The starting design was a 65-residue minibinder, two helices joined by an acidic loop, set against a 2'-5' RNA ligase from Actinomycetes, or possibly one domain of it.

Target sequence: MEPTQTALIVPIPEAEEAVGRFRASLDRAAGWGVPAHVTVLYPFLPPQQIDEQVLAVLHQTIAGIPRFDVTLTHVGWFGDTVVWLAPQPDRPFRELTTAVWRQFPEAPPYAGAHSDVVPHLTIGHDAAKPMLRHAAKTVAAHLPIRTAVDRVRLIAGTPDISPWGKLCEIPLGATPQAPAGTGFEAATA

Starting binder sequence: MTRREIYRLYYRLRNAFMDEFAERYEEEHGEDDEDSEDPAAELAIALWDEFGFPLYQALLAEAER

Predicted complex (target, then binder):
Amino acid sequence: MEPTQTALIVPIPEAEEAVGRFRASLDRAAGWGVPAHVTVLYPFLPPQQIDEQVLAVLHQTIAGIPRFDVTLTHVGWFGDTVVWLAPQPDRPFRELTTAVWRQFPEAPPYAGAHSDVVPHLTIGHDAAKPMLRHAAKTVAAHLPIRTAVDRVRLIAGTPDISPWGKLCEIPLGATPQAPAGTGFEAATA
Amino acid sequence: MTRREIYRLYYRLRNAFMDEFAERYEEEHGEDDEDSEDPAAELAIALWDEFGFPLYQALLAEAER
């Protein structure tokens, strides 16, 4: 089956222990085989337009954003139908989305359907409210969840068809940091 | 059945399954009570995680043949 869409996501494997079973029950993207993640841009370009030049531009663009630490700190809601975890700081995710969209203006976030893109890790959506509230309460007991973001994953697939596949991973830029005295060549076991 | 048909049918069944437990919770507890335990919601999610999602994965694997 040929994929029809692509997405840029940041997988958050540290969240899987807290959210995985809830996502399996309550999140359509889990049924597509997409792991727990924060979306950078979806839909991105159609798969047939992903050539070497597009990949080179993506690599250059994303390398311009320094890698960063993030903590999932609290539960948020869009209305009463979507429950998610809030990353703090969320600005680097917004900068990633903006940087990619500036290079590919034909791929607005969510196809232009939303005026404010809030970075989030979905637990569940469009499910019965008691299920969403139970998931929120249970997952909140696992907060905070710390992670380091050092890459963006480009995935391809078709809605409602499992699995979405990884096309590549694209590293973020280096973090500016003071020398920590942890030189690898100087350290011996 | 195609993989798309399997996903769509299964997703509708999952939602119907979860809705049944949600209806029973609201009938027993009324309006939203964030502090109450919800054994019906936990049971529904646990059953789906244990039996529902693995059945779906098996159907997808069979359709690949």

All structures and binding outcomes here are predictions drawn from modeled complexes, and none was measured.

The binder's first helix lay along the target, with its R3 and R4 against the target's loop residue I161, its Y7 against target G31, W32 and D160, and its R14 and M18 against target S25. From the second helix, binder A41, A44 and I45 met target M131, while binder E42 formed a salt bridge with target R21. Farther along, binder W48, F53 and Y56 rested on target S25, A24 and G31, respectively. Each step applied one or more substitutions to the current lead, the best design up to that point.

## Step 1: R3L

For the R3L variant, the predicted binding affinity declined. Binder R3, in the first helix, had packed against target I161 and hydrogen-bonded to the backbone of target S162. The variant could not be placed reliably on the target. Leucine offers a nonpolar surface but no hydrogen-bonding side chain, which may explain the decline. The starting design remained the lead.

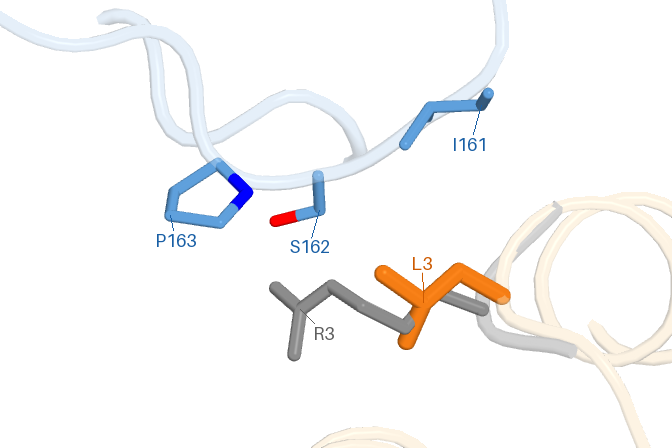
R3L near target I161, S162 and P163, with the old side chain in gray, the new one in orange and the target's residues in blue. Throughout, dashed lines are the polar contacts of just the one model drawn; the description keeps to bonds found in a majority of the models.

## Step 2: R8S

Against the current lead, R8S was predicted to make a poorer binder and was dropped. Binder R8, also in the first helix, had only grazed target D160, and the variant's position on the target was uncertain. So faint a contact explains little, although serine does tend to support a helix less well than arginine.

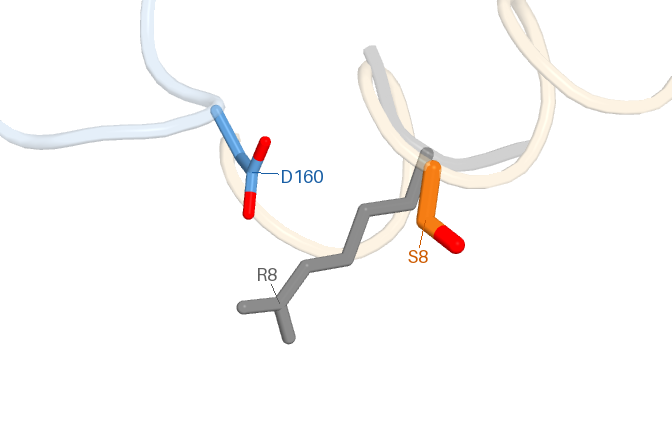
R8S beside target D160.

## Step 3: Y7H and A22D

The variant with Y7H and A22D probably bound worse, according to the prediction, and was not kept. Binder Y7 had packed against target G31, W32 and D160, hydrogen-bonding to target W32 and the R28 backbone. Binder A22, farther along the same helix, had rested on target P130.

No dependable binding arrangement emerged. Histidine has less reach than tyrosine, and aspartate would put a charge against a nonpolar proline ring, so either substitution could have been responsible.

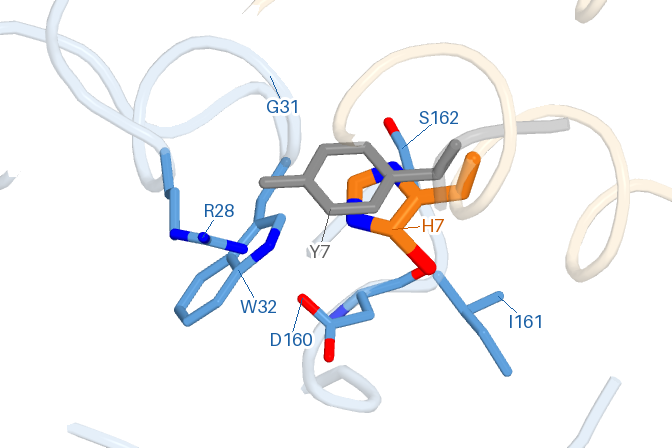
Y7H with target R28, G31, W32 and D160 to S162.

## Step 4: D49W

D49W, when compared with the current lead, produced tighter predicted binding. Binder D49, in the second helix, had barely reached target R21, A24 and S25. Tryptophan packed against target R21 and A24, and binder I45 also gained contact with target R21.

A broad aromatic ring can cover both an alanine's methyl group and the hydrocarbon stem of an arginine, which plausibly suited this patch better than a short acid. The variant became the current lead.

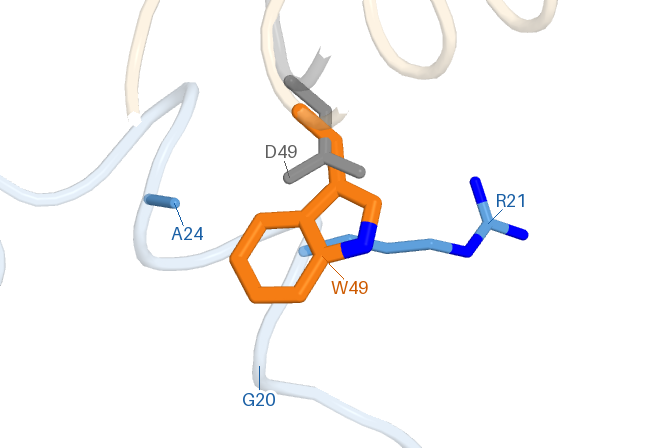
D49W beside target G20, R21 and A24.

## Step 5: Y7R

With Y7R, the predicted affinity fell sharply, and the lead was unchanged. Binder Y7 had lain against target G31, W32 and D160, whereas the arginine variant had no clear placement. Arginine might seem a natural partner for the target's acidic D160, but the result suggests that this site depended on the shape and packing of the tyrosine ring.

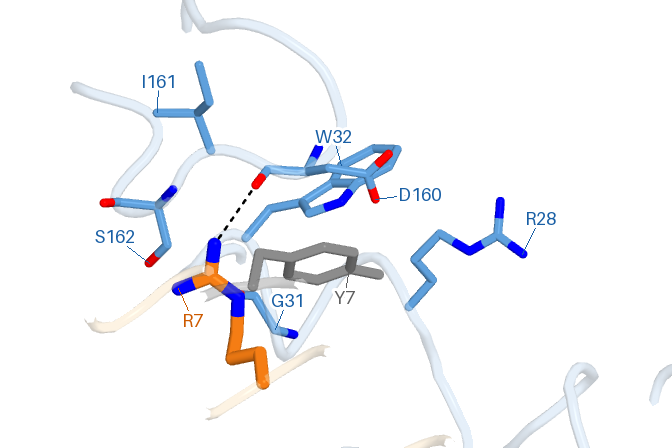
Y7R among target R28, G31, W32 and D160 to S162.

## Step 6: Y7R and A41K

Relative to the current lead, Y7R with A41K was predicted to give a much poorer binder, and the pair was discarded. Besides removing the tyrosine from target G31, W32 and D160, it replaced binder A41, a second-helix residue tucked against target M131 and H134.

The modeled complex was unreliable. A long, charged lysine might crowd the alanine's site, but Y7R alone had already caused a large decline, so the effect of A41K remained unknown.

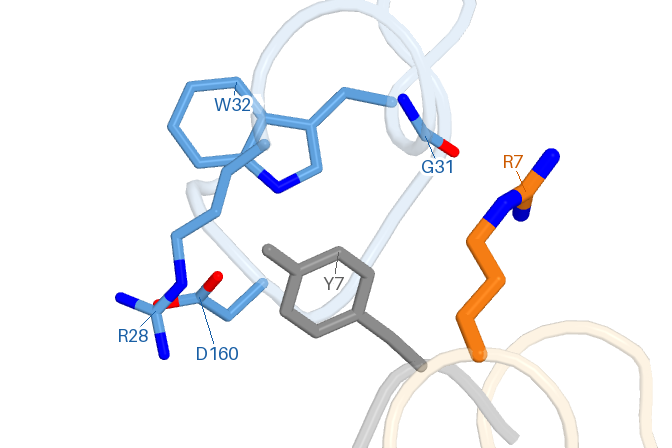
Y7R with target R28, G31, W32 and D160.

## Step 7: D33L

The D33L variant was expected to bind far worse and was set aside. Binder D33 sat in the connecting loop without a lasting target contact, and the variant could not be positioned with confidence. The contacts do not explain this result. Aspartate often stabilizes turns, so leucine may have disturbed the loop.

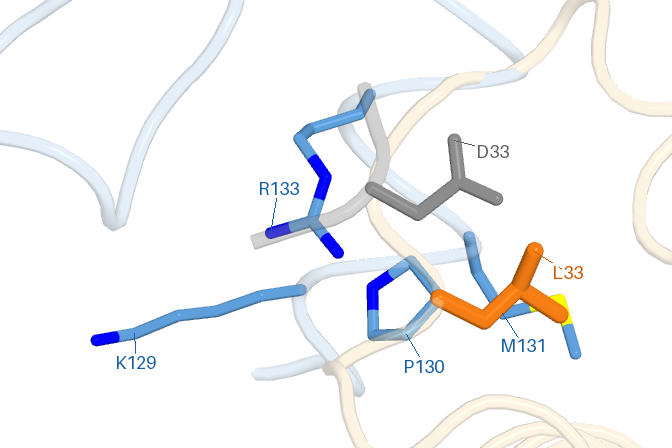
D33L near target K129, P130, M131 and R133, with the variant laid onto the earlier design's pose.

## Step 8: R14D and A44M

Together, R14D and A44M produced much looser predicted binding than the current lead, and neither was retained. Binder R14 had packed against target S25 and L26 and hydrogen-bonded to the S25 backbone, while binder A44 had touched target M131.

The variant's binding arrangement was unresolved. Aspartate cannot donate arginine's hydrogen bond to a backbone carbonyl, and methionine needs more room than alanine, but the two effects could not be separated.

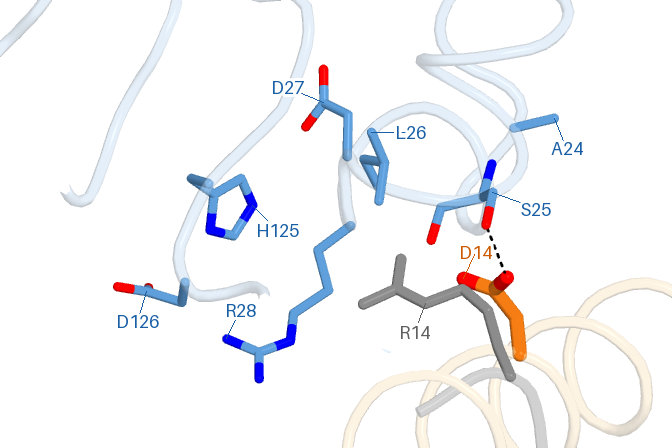
R14D near target A24 to R28, H125 and D126.

## Step 9: I45F

For the I45F variant, the computed affinity improved. Binder I45, in the second helix, had packed against target R21, F22 and S25. Phenylalanine gave up target R21, kept F22 and S25, and reached L26, M131 and H134. Elsewhere, binder A22 gained target M131 and binder W49 gained target G20, while binder F53 lost target A30.

The larger ring apparently bridged a mostly nonpolar site between two target helices more fully than isoleucine had. I45F joined D49W in the current lead.

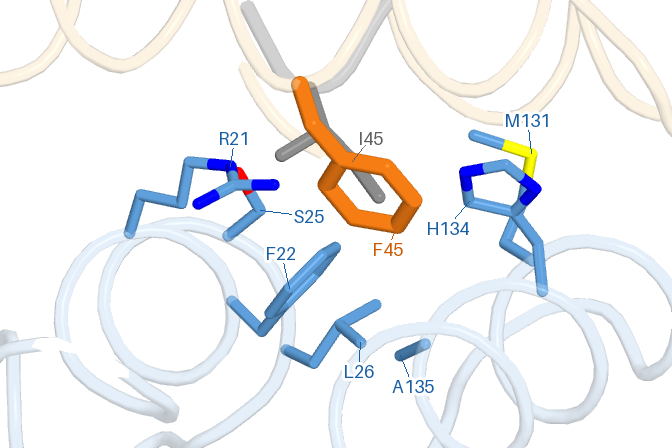
I45F among target R21, F22, S25, L26, M131, H134 and A135.

## Step 10: Y11R

Against the current lead, Y11R was predicted to leave a far poorer binder and was not adopted. Binder Y11, in the first helix, had only brushed target R28 and D126. The new arginine brought its positive charge close to that of target R28, making repulsion a likely cause. Even a lightly engaged position can be sensitive to the charge placed there.

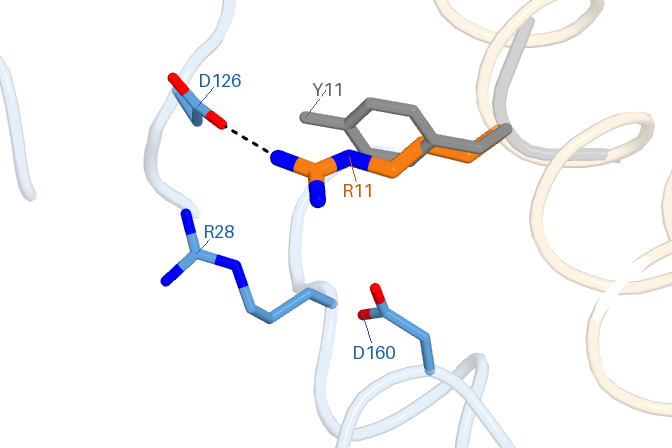
Y11R near target R28, D126 and D160.

## Step 11: R4F and Y7R

The variant carrying R4F and Y7R was modeled as binding far worse, so the lead stood. Binder R4 had packed against target I161, and binder Y7 against target G31, W32 and D160. No trustworthy placement was found for the variant. Since Y7R had been strongly unfavorable alone, this step could not reveal the contribution of R4F.

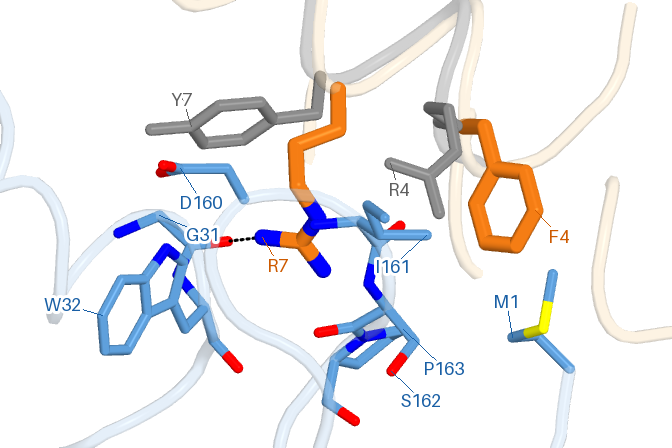
Y7R and R4F near target M1, G31, W32 and D160 to P163.

## Step 12: R4F

R4F on its own produced much weaker predicted binding than the current lead and was dropped. Phenylalanine packed against target I161 just as the binder's arginine had, so the contacts do not account for the decline. One possibility is that the positive charge had been useful near the target loop containing D160.

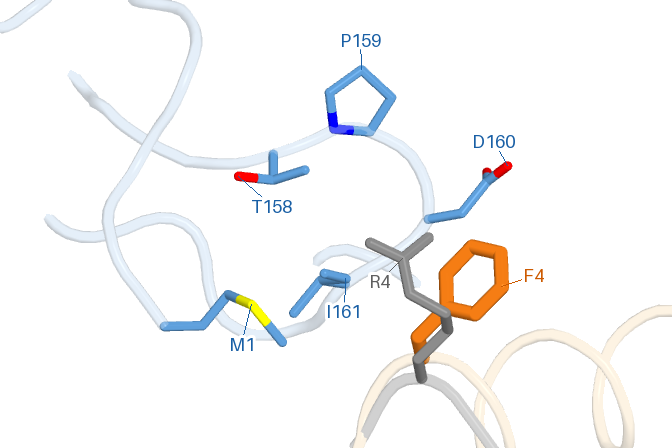
R4F beside target M1 and T158 to I161.

## Step 13: W49S

For the W49S variant, the predicted affinity declined. Binder W49 had covered target G20, R21 and A24, whereas serine scarcely reached target R21. Binder R3 gained contact with target I161, evidently without making up the difference.

Both short side chains tried here, aspartate and serine, fared worse than tryptophan, supporting the inference that this patch rewarded broad packing. W49 stayed in the lead.

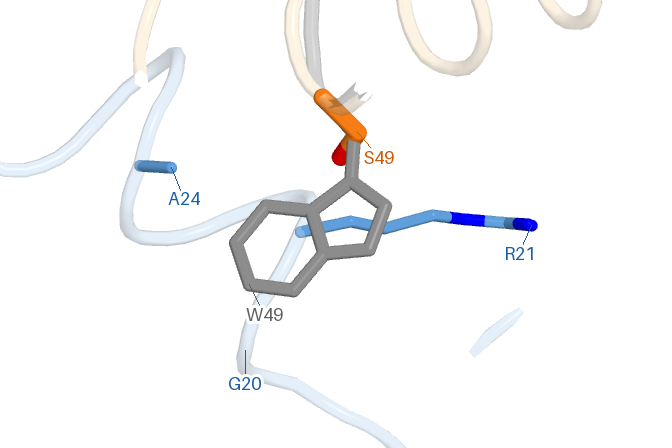
W49S beside target G20, R21 and A24.

## Step 14: E31I and L60Y

Compared with the current lead, E31I with L60Y was predicted to make a much poorer binder, and both were discarded. Binder E31, in the loop, had lightly touched target R133, and binder L60, late in the second helix, had packed against target S162.

How the variant sat was uncertain. Isoleucine removed a negative charge near a target arginine, and tyrosine added bulk beside a target loop. Either might have mattered.

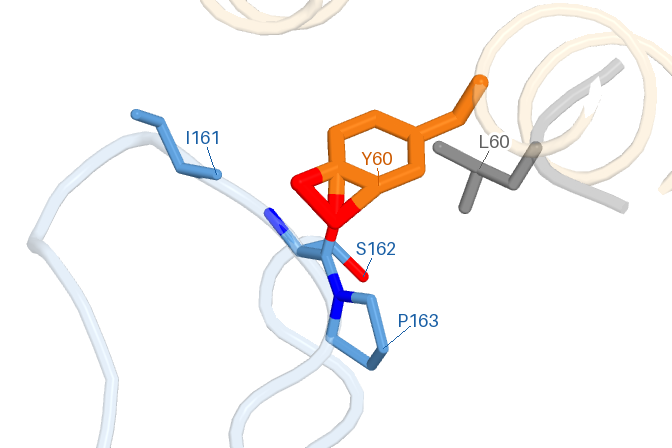
L60Y near target I161, S162 and P163.

## Step 15: Y7H and F53I

The variant with Y7H and F53I probably bound far worse, by prediction, and was not carried forward. Binder Y7 had packed against target G31, W32 and D160, and binder F53 against target A24. The variant lacked a reliable fit to the target. Both side chains became smaller, which may have cost packing, but neither substitution was tested alone.

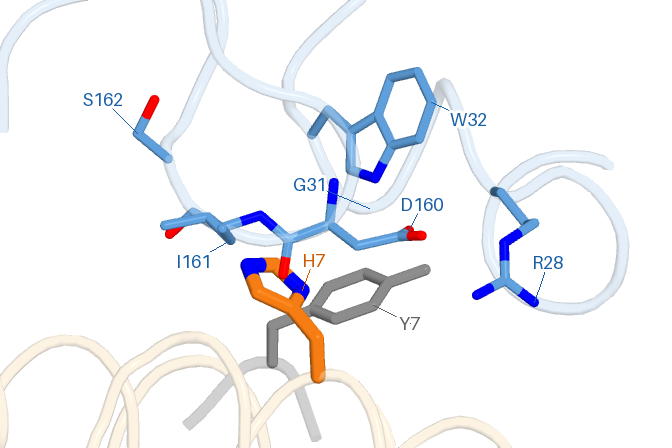
Y7H among target R28, G31, W32 and D160 to S162.

## Step 16: E42R and Y56E

E42R and Y56E together produced looser predicted binding, leaving the current lead in place. Binder E42 had formed a salt bridge with target R21 and a hydrogen bond with target H134, while arginine made no persistent contact. Binder Y56 had packed on target G31 and bonded to its backbone, while glutamate bonded to target S25 instead.

The binder also sat differently on the target. The charge reversal and the loss of the ring were both plausible causes, as they removed contacts at well-separated points on the second helix.

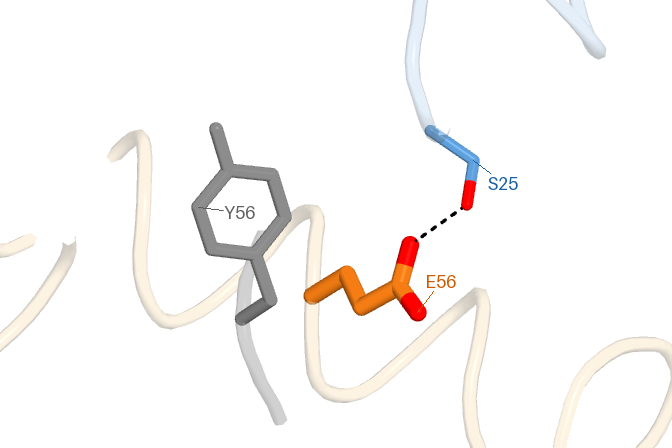
Y56E near target S25, with the old binder laid onto the new pose.

## Step 17: M18F and F53Y

With M18F and F53Y, the modeled affinity improved. Binder F18 packed against target S25 and M131, as methionine had, and binder Y53 kept phenylalanine's contact with target A24. Elsewhere, binder Y7 gained a hydrogen bond to target W32, although binder R14 drew close to the like-charged target R28. Binder A22 lost target M131, and binder F45 lost target S25.

A rigid ring at position 18 may have packed more firmly, or the hydroxyl at 53 may have suited a partly exposed site. These mixed contact changes do not single out either, and both substitutions entered the lead.

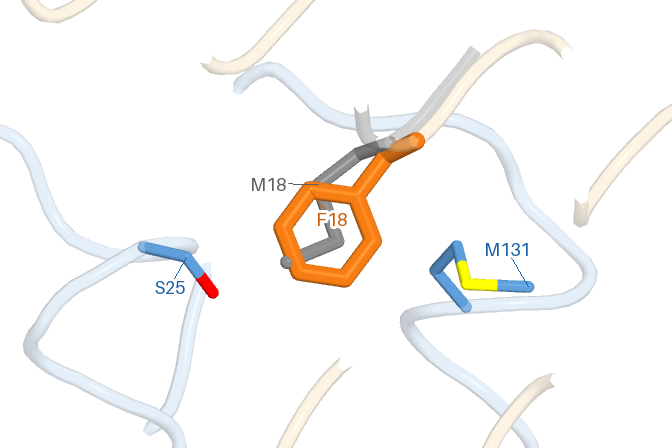
M18F beside target S25 and M131.

## Step 18: R8Q and G52A

Against the current lead, R8Q with G52A was predicted to yield a better binder, and both were kept. Neither position made a steady target contact before or after. Binder F18 gained packing against target L26, while binder E34 lost its packing and salt bridge with target R133.

Any benefit was probably indirect. Alanine favors a helix much more than glycine, and glutamine favors one more than the serine tried earlier at position 8. Better helix stability is therefore plausible, though neither substitution can take the credit alone.

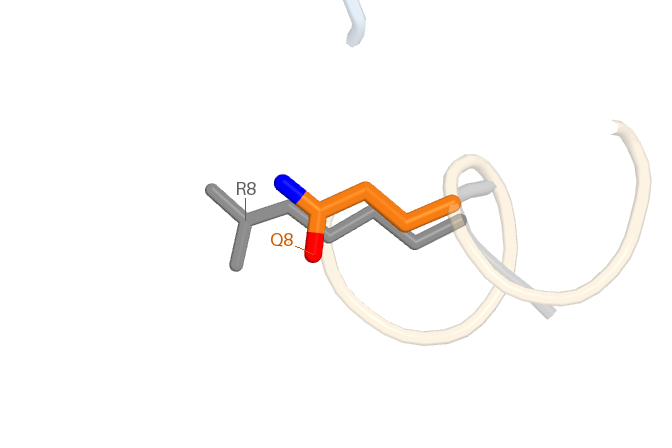
R8Q, with no target residue close enough to be drawn.

## The resulting design

The best design overall carried R8Q, M18F, I45F, D49W, G52A and F53Y. It was predicted to bind far better than the starting design, with a confidently modeled interface.

Final binder sequence: MTRREIYQLYYRLRNAFFDEFAERYEEEHGEDDEDSEDPAAELAFALWWEFAYPLYQALLAEAER

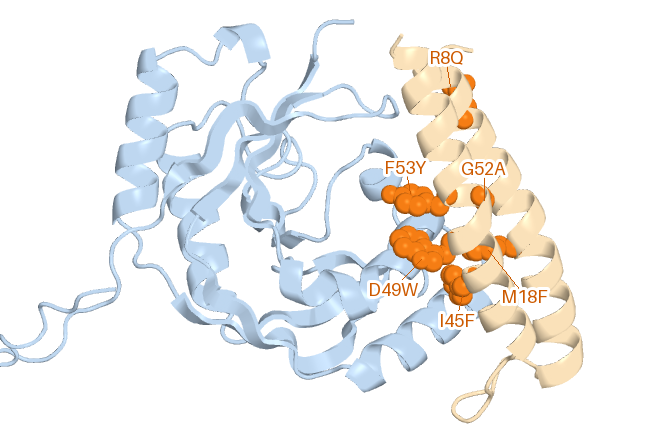
The whole final complex, with the target in pale blue, the binder in pale orange and side chains that differ from the start as orange spheres.

## What this target wants

The predictions favored large aromatic side chains over the target's helical surface. The clearest cases were phenylalanine at binder position 45, against target F22, L26, M131 and H134, and tryptophan at 49, across target R21 and A24. Binder F18 and Y53, favored as a pair, extended that surface alongside W48. At binder position 7, the predictions favored keeping tyrosine, which packed against target G31, W32 and D160 and hydrogen-bonded to the last two.

Around this center, they favored retaining binder R3 and R4 near target I161, Y11 beside target R28, and D33, which in the final model formed a salt bridge with target R133. Binder R14 at target S25, E42 at target R21, Y56 at target G31 and the small A41 at target M131 also appeared worth keeping, although they were changed only in pairs. Away from the interface, helix-friendly residues may have helped.

The predictions argued against arginine at binder positions 7 and 11, short polar side chains at 49, serine at 8, and the nonpolar replacements tried at 3, 4 and 33. Added bulk was favored where it reached more of the target's nonpolar surface while the surrounding polar contacts were largely preserved.